# Side-chain swaps in a nanobody against acylphosphatase

Our target is an acylphosphatase from Planctomycetota.

Target sequence: MQINNLYTINATFSGLVQGVGFRQSVLQIAQHFELKGRVKNLENGTVELIAEGYREKVDSFLKMVQNRFHNNITQLQVNVISSLGYVDYKIEY

Starting nanobody, numbered sequentially along the chain: DVQLQESGGGLVQAGGSLRLSCAASGSLDDAFIVGWWRQAPGKEREFVARILFGGSTLLADSVKGRFTISIDSAENTLALQMNRLKPEDTAVYYCFANRFGQYWGQGTQVTVSS

The predicted pose of the binder on its target:
Amino acid sequence: MQINNLYTINATFSGLVQGVGFRQSVLQIAQHFELKGRVKNLENGTVELIAEGYREKVDSFLKMVQNRFHNNITQLQVNVISSLGYVDYKIEY
Amino acid sequence: DVQLQESGGGLVQAGGSLRLSCAASGSLDDAFIVGWWRQAPGKEREFVARILFGGSTLLADSVKGRFTISIDSAENTLALQMNRLKPEDTAVYYCFANRFGQYWGQGTQVTVSS
């Protein structure tokens, strides 16, 4: 219903989040919501993602990821950022 | 824009209980995550407990079965009930919230004596 603005977020998930299918699930959920961006494992053991799309879809996406991995996440940092111009959603290695 | 203020710390004998509270200036119900970390002298900050949006809770293994985390929506406070305290629980306890920004309280000292 509300479709005024594109919404871009950077989110970093801490905990037991690598090696558990996290990135693949993020990709599948982001594609379901037609979001753009990417998800990447960081060397410090966290997973970082960028997601861009309509605000309500980005919010639903984050909630679904949190629900899917609720036993794995100890810390989550989410910030709103400027658009980075992604055209699809991908896993970065 | 969220200000967090901890209270309830103090000195307690081993085996005792304390309840920490964290008052927030903004709605905790709308946060993506809220919780508690602690830092003992000379150590890195460590995870204690957190609540995700939707109510899912997680506690660190070292406090599981002894600590309970909850939100009081009416008072807009985050609580940490600490039972069967041990000297190794001695630390400064920080509450945190993330709601499009990471916010931390100033910390409250908990000291557990034997």
């Amino acid at each position: 219903m509300q479709i005024n603005n594109l919404y871009t977020i950077n989110a970093t998930f801490s905990g037991l989040v690598q090696g558990v299918g996290f990135r693949q699930s993020v990709l599948q959920i982001a594609q379901h919501f037609e979001l753009k961006g990417r998800v990447k494992n960081l060397e410090n053991g966290t997973v970082e993602l960028i997601a861009e799309g309509y605000r309500e879809k980005v919010d639903s996406f984050l909630k679904m990821v949190q629900n899917r991995f609720h036993n794995n996440i100890t810390q989550l940092q989410v910030n709103v950022i400027s658009s980075l111009g992604y055209v699809d959603y991908k896993i970065e290695y | 824009d969220v200000q967090l203020q901890e209270s309830g710390g103090g000195l307690v004998q081993a085996g005792g209980s304390l309840r920490l509270s964290c008052a927030a200036s903004g709605s905790l119900d709308d946060a993506f995550i809220v919780g508690w970390w602690r830092q003992a002298p000379g150590k890195e900050r460590e995870f204690v407990a957190r609540i995700l949006f939707g109510g899912s809770t997680l506690l660190a293994d070292s406090v599981k079965g002894r600590f309970t985390i909850s939100i009081d929506s009416a008072e807009n406070t985050l609580a940490l009930q600490m039972n069967r305290l041990k000297p190794e629980d001695t630390a400064v306890y920080y509450c945190f919230a993330n709601r499009f920004g990471q916010y931390w309280g100033q910390g409250t000292q908990v000291t557990v004596s034997s």

Every structure and binding change we discuss comes from computation, not from observation.

## Ile33→Glu

We begin in the binder's CDR1, where Ile33 rests against the target's Gln75 and Leu76. With glutamate here, the variant scores far below the starting design, which remains our baseline. No reliable pose emerges. Burying a charge beside a leucine is probably too costly.

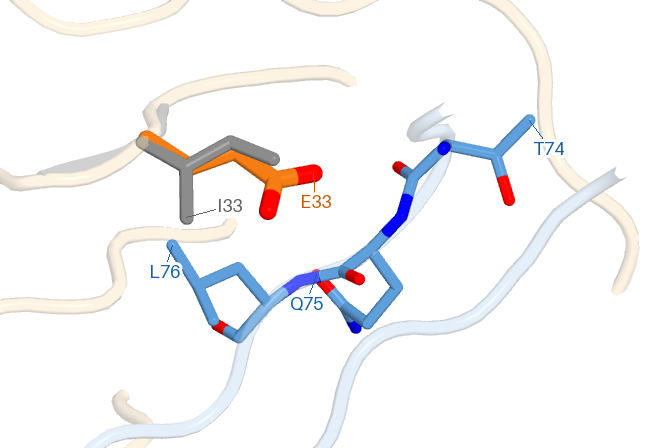
Ile33→Glu overlaid on the earlier pose near target Thr74, Gln75 and Leu76, with the old side chain gray, the new one orange and the target blue. These views use one predicted model apiece and draw its polar contacts as dashes; the text goes by what most predictions agree on, which may be fewer bonds.

## Leu52→Ser

In CDR2, the binder's Leu52 lies against target Gln66 and His70. Swapping it for serine sharply reduces predicted binding, so the baseline stands. The placement becomes uncertain, perhaps because serine is too small and polar to cover the same surface.

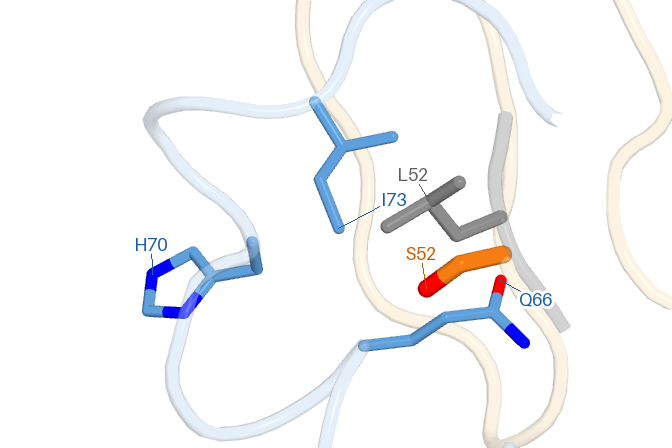
Leu52→Ser beside target Gln66, His70 and Ile73.

## Phe32→Leu + Arg50→Ser + Asn98→Val

Now we change all three binder loops. Phe32 touches target Leu62 and Val78. Arg50 meets target Thr74 and hydrogen-bonds to the backbone of His70 and Ile73. Asn98, in CDR3, touches target Gln77 and bonds to the backbone of Val78.

The combination is predicted to destabilize the complex severely and is dropped. Without a dependable pose or separate tests, we cannot divide the blame between lost packing and lost hydrogen bonds.

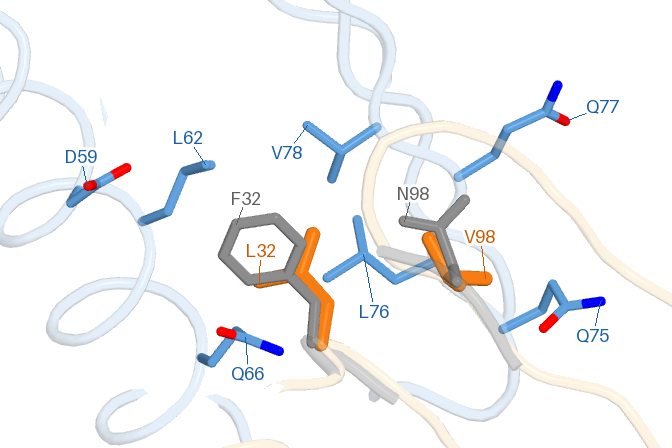
Phe32→Leu and Asn98→Val overlaid on the earlier pose near target Leu62, Gln77 and Val78.

## Asn98→Lys

Here only the binder's Asn98, the partner of target Gln77 and Val78, changes. Lysine scores far below the baseline and is discarded. The binder finds no convincing position. A long, charged side chain may be a poor substitute for a compact amide against the target's backbone.

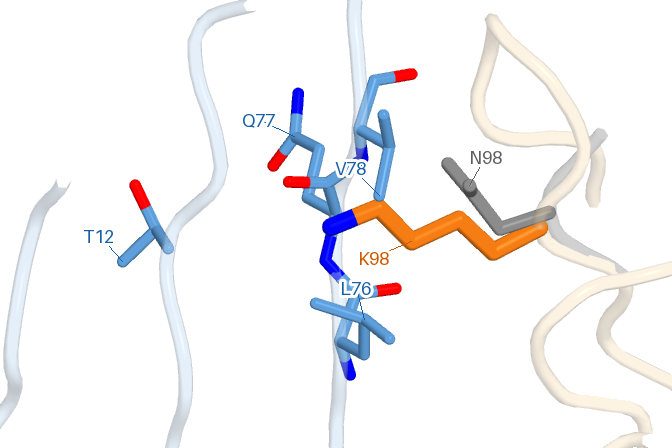
Asn98→Lys overlaid on the earlier pose near target Leu76, Gln77 and Val78.

## Phe100→Tyr

Further along CDR3, the binder's Phe100 sits against target Tyr7, Val78 and Val80. Tyrosine adds a hydroxyl to that ring. Predicted binding improves, and this variant becomes the baseline.

The ring keeps its partners, reaches target Ile9 and Asp59, and hydrogen-bonds to Asp59. Tyrosine seems to suit a spot where hydrophobic strand residues meet a polar helix.

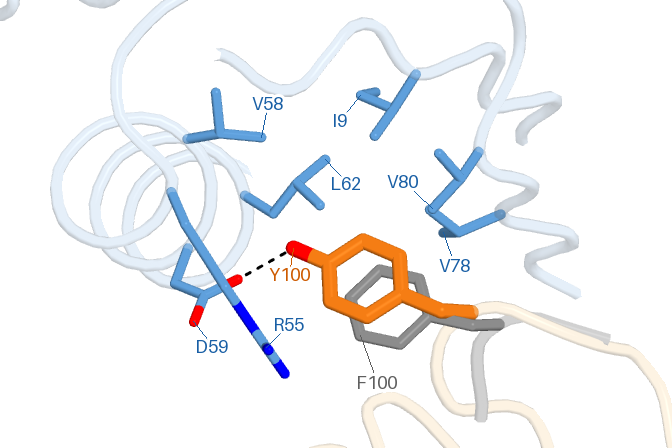
Phe100→Tyr among target Ile9, Asp59, Val78 and Val80.

## Phe53→Tyr

What about the same swap at the binder's Phe53, which leans on target Lys63 from CDR2? Predicted binding is essentially unchanged, and we keep the baseline. Tyrosine retains the contact and adds a hydrogen bond to the lysine, but that bond may merely replace one to water.

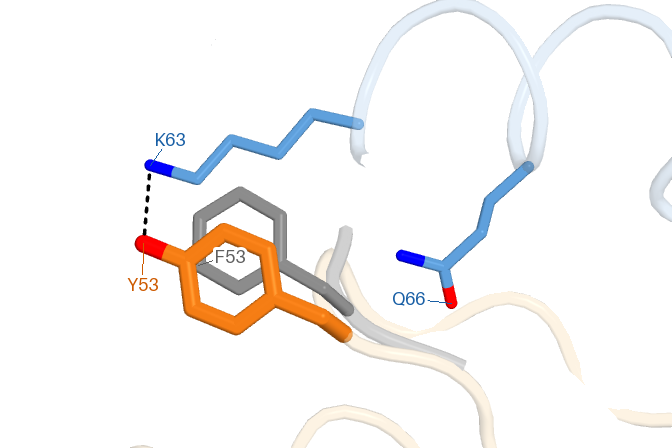
Phe53→Tyr beside target Lys63 and Gln66.

## Ile33→Leu + Leu52→Tyr + Leu58→Ile

The binder's Ile33 contacts target Gln75 and Leu76, and its Leu52 contacts target Gln66 and His70. Its Leu58, also in CDR2, only grazes target Asn71, Ile73 and Thr74.

Together these swaps score far below the baseline, so none is kept. No trustworthy pose is found. Tyrosine may crowd the interface, or altered branching may spoil the fit, but we cannot tell which.

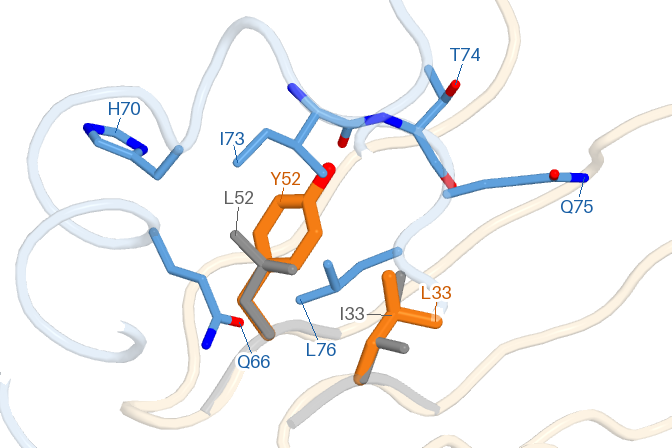
Leu52→Tyr and Ile33→Leu overlaid on the earlier pose near target Gln66, His70, Gln75 and Leu76.

## Asn98→Gln

We return to the binder's Asn98, against target Gln77 and Val78, and lengthen it by one carbon. The swap is predicted to destabilize the complex and is set aside.

Glutamine preserves both local interactions. Elsewhere, though, binder Ile33 loses target Gln75 and Leu76, and the binder's framework Phe47 loses target Thr74. The extra length may nudge the binder off this strand.

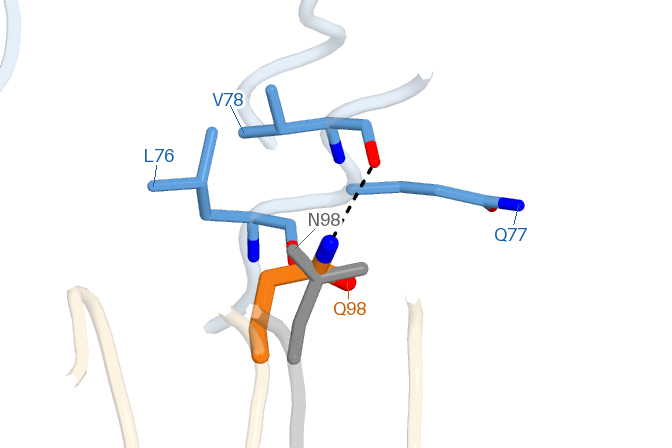
Asn98→Gln beside target Leu76, Gln77 and Val78.

## Phe53→Tyr + Leu58→Tyr + Asn98→Gln

Next, two familiar swaps join a new one. The binder's Phe53 touches target Lys63, its Leu58 skims the target around Thr74, and its Asn98 meets target Gln77 and Val78. This variant scores above the baseline and replaces it, carrying all three swaps forward.

Tyr53 now also reaches target Asn67, Tyr58 settles on target Thr74, and Gln98 adds packing against target Val78. Binder Asp30 gains a salt bridge to target Lys63, while hydrogen bonds to target His70 are lost. Since neither familiar swap helped alone, Tyr58 is a tempting explanation, but the three may depend on each other.

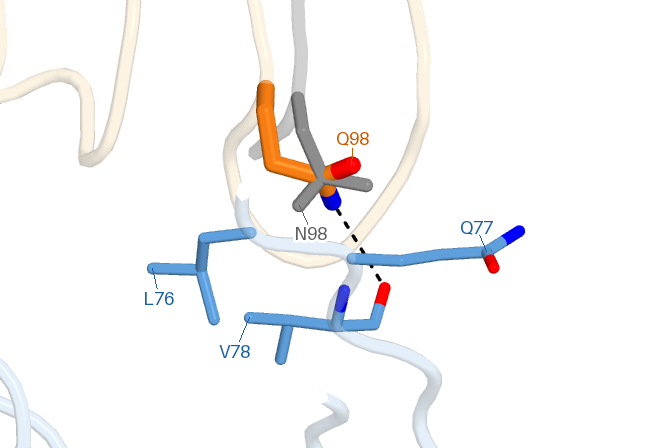
Asn98→Gln in the combined variant, beside target Leu76, Gln77 and Val78.

## Phe32→Trp

The binder's Phe32 now lies between helix and strand, touching target Leu62, Lys63, Gln66, Leu76 and Val78. We enlarge it to tryptophan. The swap is predicted to stabilize the complex greatly, giving us a new baseline.

Trp32 packs against target Leu62, Lys63 and Val78 and hydrogen-bonds to Asp59, while its backbone bonds to target Gln66. Other contacts rearrange, with binder Leu52 leaving target His70 and gaining Leu76. The indole probably works by combining a broad hydrophobic face with a hydrogen-bond donor that phenylalanine lacks.

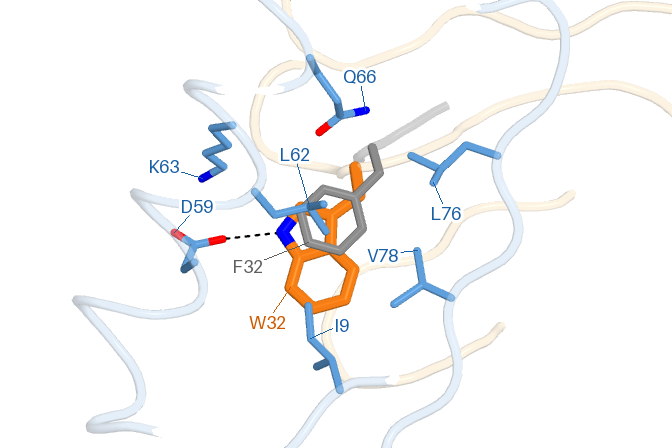
Phe32→Trp among target Asp59, Leu62, Lys63, Gln66 and Val78.

## Gln102→Tyr

In CDR3, the binder's Gln102 hydrogen-bonds to the backbone of target Val78. With tyrosine, predicted binding is reduced, so glutamine stays. The variant keeps that bond and adds another to target Asn79, so the contacts do not explain the decline.

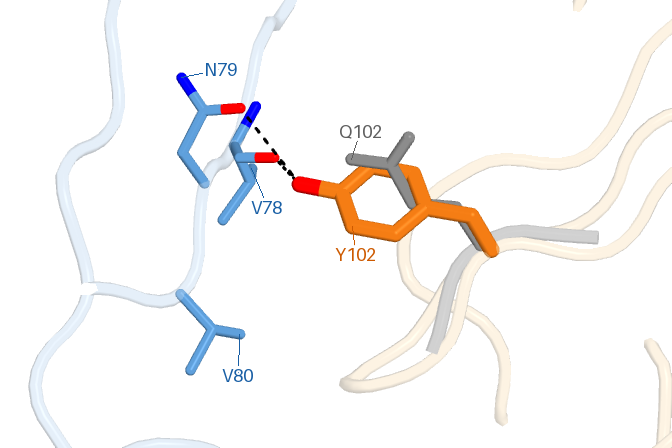
Gln102→Tyr beside target Val78, Asn79 and Val80.

## Tyr100→Ser

In our current baseline, binder Tyr100 contacts target Tyr7, Arg55 and Asp59, bonding to the backbone of the last two. Serine offers a hydroxyl without the ring. It scores far below the baseline and is dropped.

Ser100 still touches target Tyr7 and bonds to Arg55, but no longer reaches Asp59. The ring probably matters both for filling space and for positioning the hydroxyl.

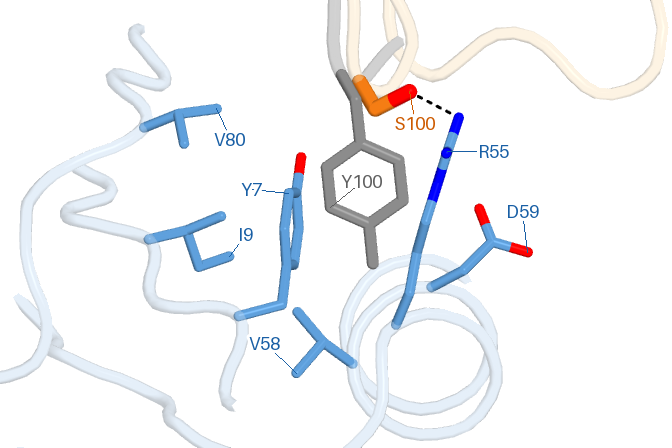
Tyr100→Ser near target Tyr7, Arg55 and Asp59.

## Asp30→Gln + Tyr53→Leu + Gln98→Ser

The binder's Asp30, in CDR1, forms a salt bridge with target Lys63, though it sits near the like-charged Asp59. Binder Tyr53 covers target Lys63 and Asn67, and binder Gln98 bonds to the backbone of target Val78.

Swapping all three reduces predicted binding substantially, and the baseline holds. The pose shifts. Gln30 makes no lasting contact, Leu53 loses target Asn67, and binder Trp32 loses its hydrogen bonds, although Ser98 bonds to the backbone of target Leu76 and Val78. A looser hold on the helix is plausible, but no single swap can be blamed.

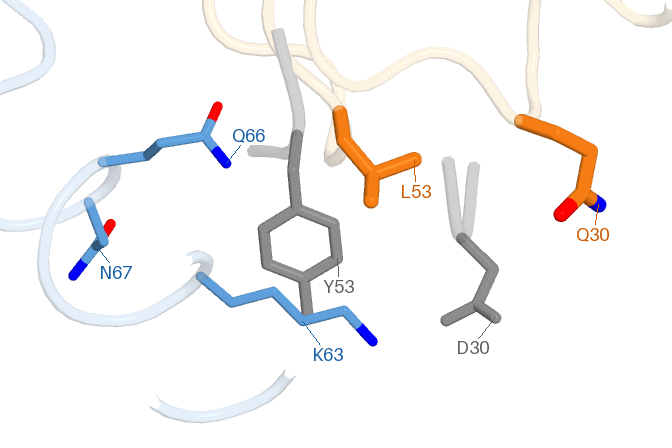
Tyr53→Leu and Asp30→Gln near target Lys63, Gln66 and Asn67.

## Gln98→Ile

Suppose the binder's Gln98, bonded to the backbone of target Val78, becomes isoleucine. This is predicted to destabilize the complex strongly, and we retain glutamine. No credible pose remains. Isoleucine's side chain cannot hydrogen-bond, which, alongside the lysine result, suggests a preference for neutral polar groups here.

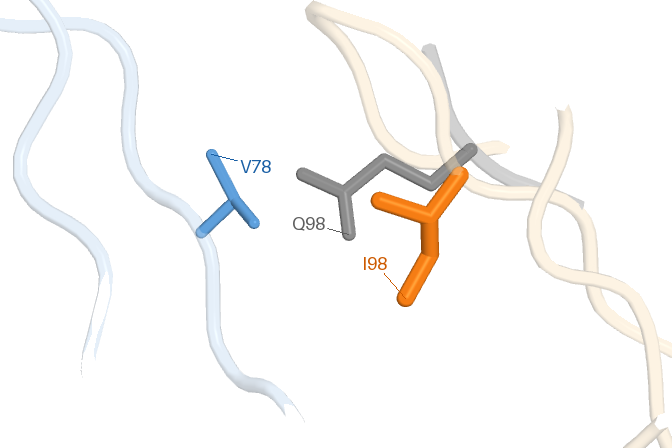
Gln98→Ile overlaid on the earlier pose beside target Val78.

## Tyr100→Leu

Now the binder's Tyr100, against target Tyr7, Arg55 and Asp59, gives way to leucine. The variant scores below the baseline, though less drastically than serine, and is not kept.

Leu100 touches target Tyr7 and Arg55 but makes no hydrogen bonds, and binder Trp32 loses its bond to target Gln66. Hydrophobic bulk apparently supplies only part of what tyrosine offers.

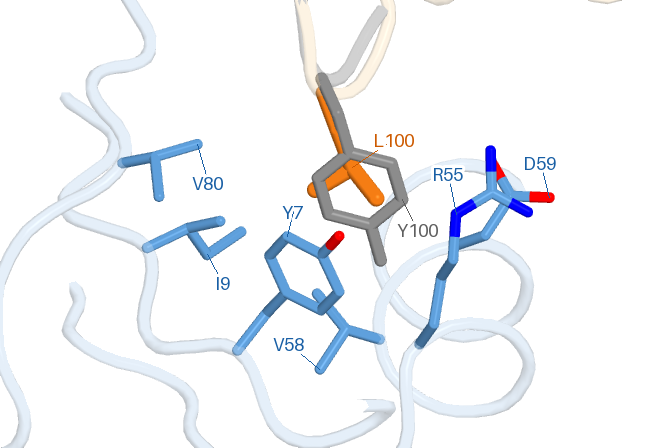
Tyr100→Leu near target Tyr7, Arg55 and Asp59.

## Tyr58→Leu

The binder's Tyr58 rests on target Thr74, and we restore its original leucine. Predicted binding is greatly reduced, so tyrosine stays.

Leucine again only brushes the target, the pose shifts, and binder Asp30 loses its salt bridge to target Lys63. This isolates Tyr58 as important in the present design, probably because its ring steadies the orientation on which distant contacts rely.

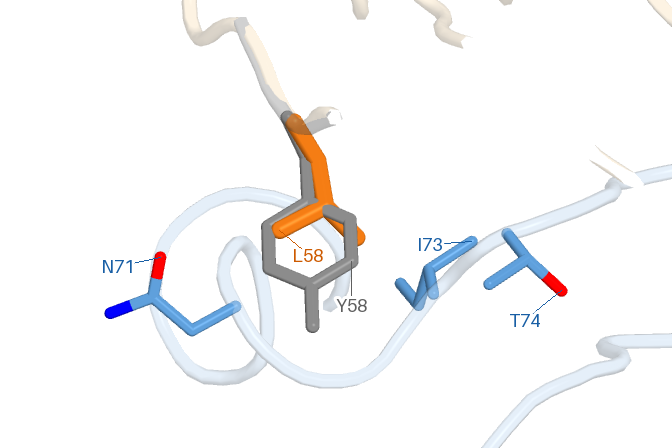
Tyr58→Leu near target Asn71, Ile73 and Thr74, with the old binder overlaid on the new pose.

## What this target wants from a binder

The best design carries Phe32→Trp + Phe53→Tyr + Leu58→Tyr + Asn98→Gln + Phe100→Tyr. It scores far above the start, and its interface is confidently predicted.

Final sequence: DVQLQESGGGLVQAGGSLRLSCAASGSLDDAWIVGWWRQAPGKEREFVARILYGGSTYLADSVKGRFTISIDSAENTLALQMNRLKPEDTAVYYCFAQRYGQYWGQGTQVTVSS

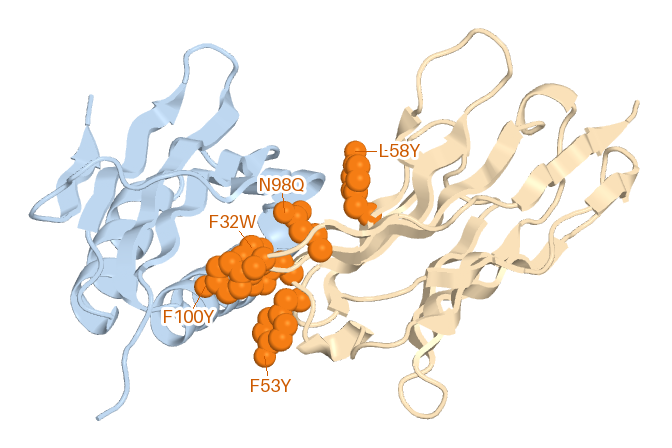
The final complex, with the target pale blue, the binder pale orange and side chains that differ from the start as orange spheres.

The predictions favor a binder that spans the target's helix around Asp59 and Lys63 and its strand from Ile73 to Val78. Binder Trp32 and Tyr100 supply large rings that both pack and hydrogen-bond near target Asp59, while binder Tyr58 appears to brace the pose at target Thr74.

Around them, the predictions favor keeping the binder's hydrophobic Ile33 and Leu52 against target Leu76, and a neutral amide at binder position 98 for the backbone of target Val78. The binder's Arg50 bonds to the target's backbone and its Asp30 pairs with target Lys63, though neither is tested alone. Binder position 53 accepts either phenylalanine or tyrosine.

On the binder, the predictions argue against glutamate at 33, serine at 52, leucine at 58, lysine or isoleucine at 98, losing the ring at 100, and tyrosine at 102. An extra hydrogen bond alone is not enough: the favored side chains also preserve the fit of the interface around them.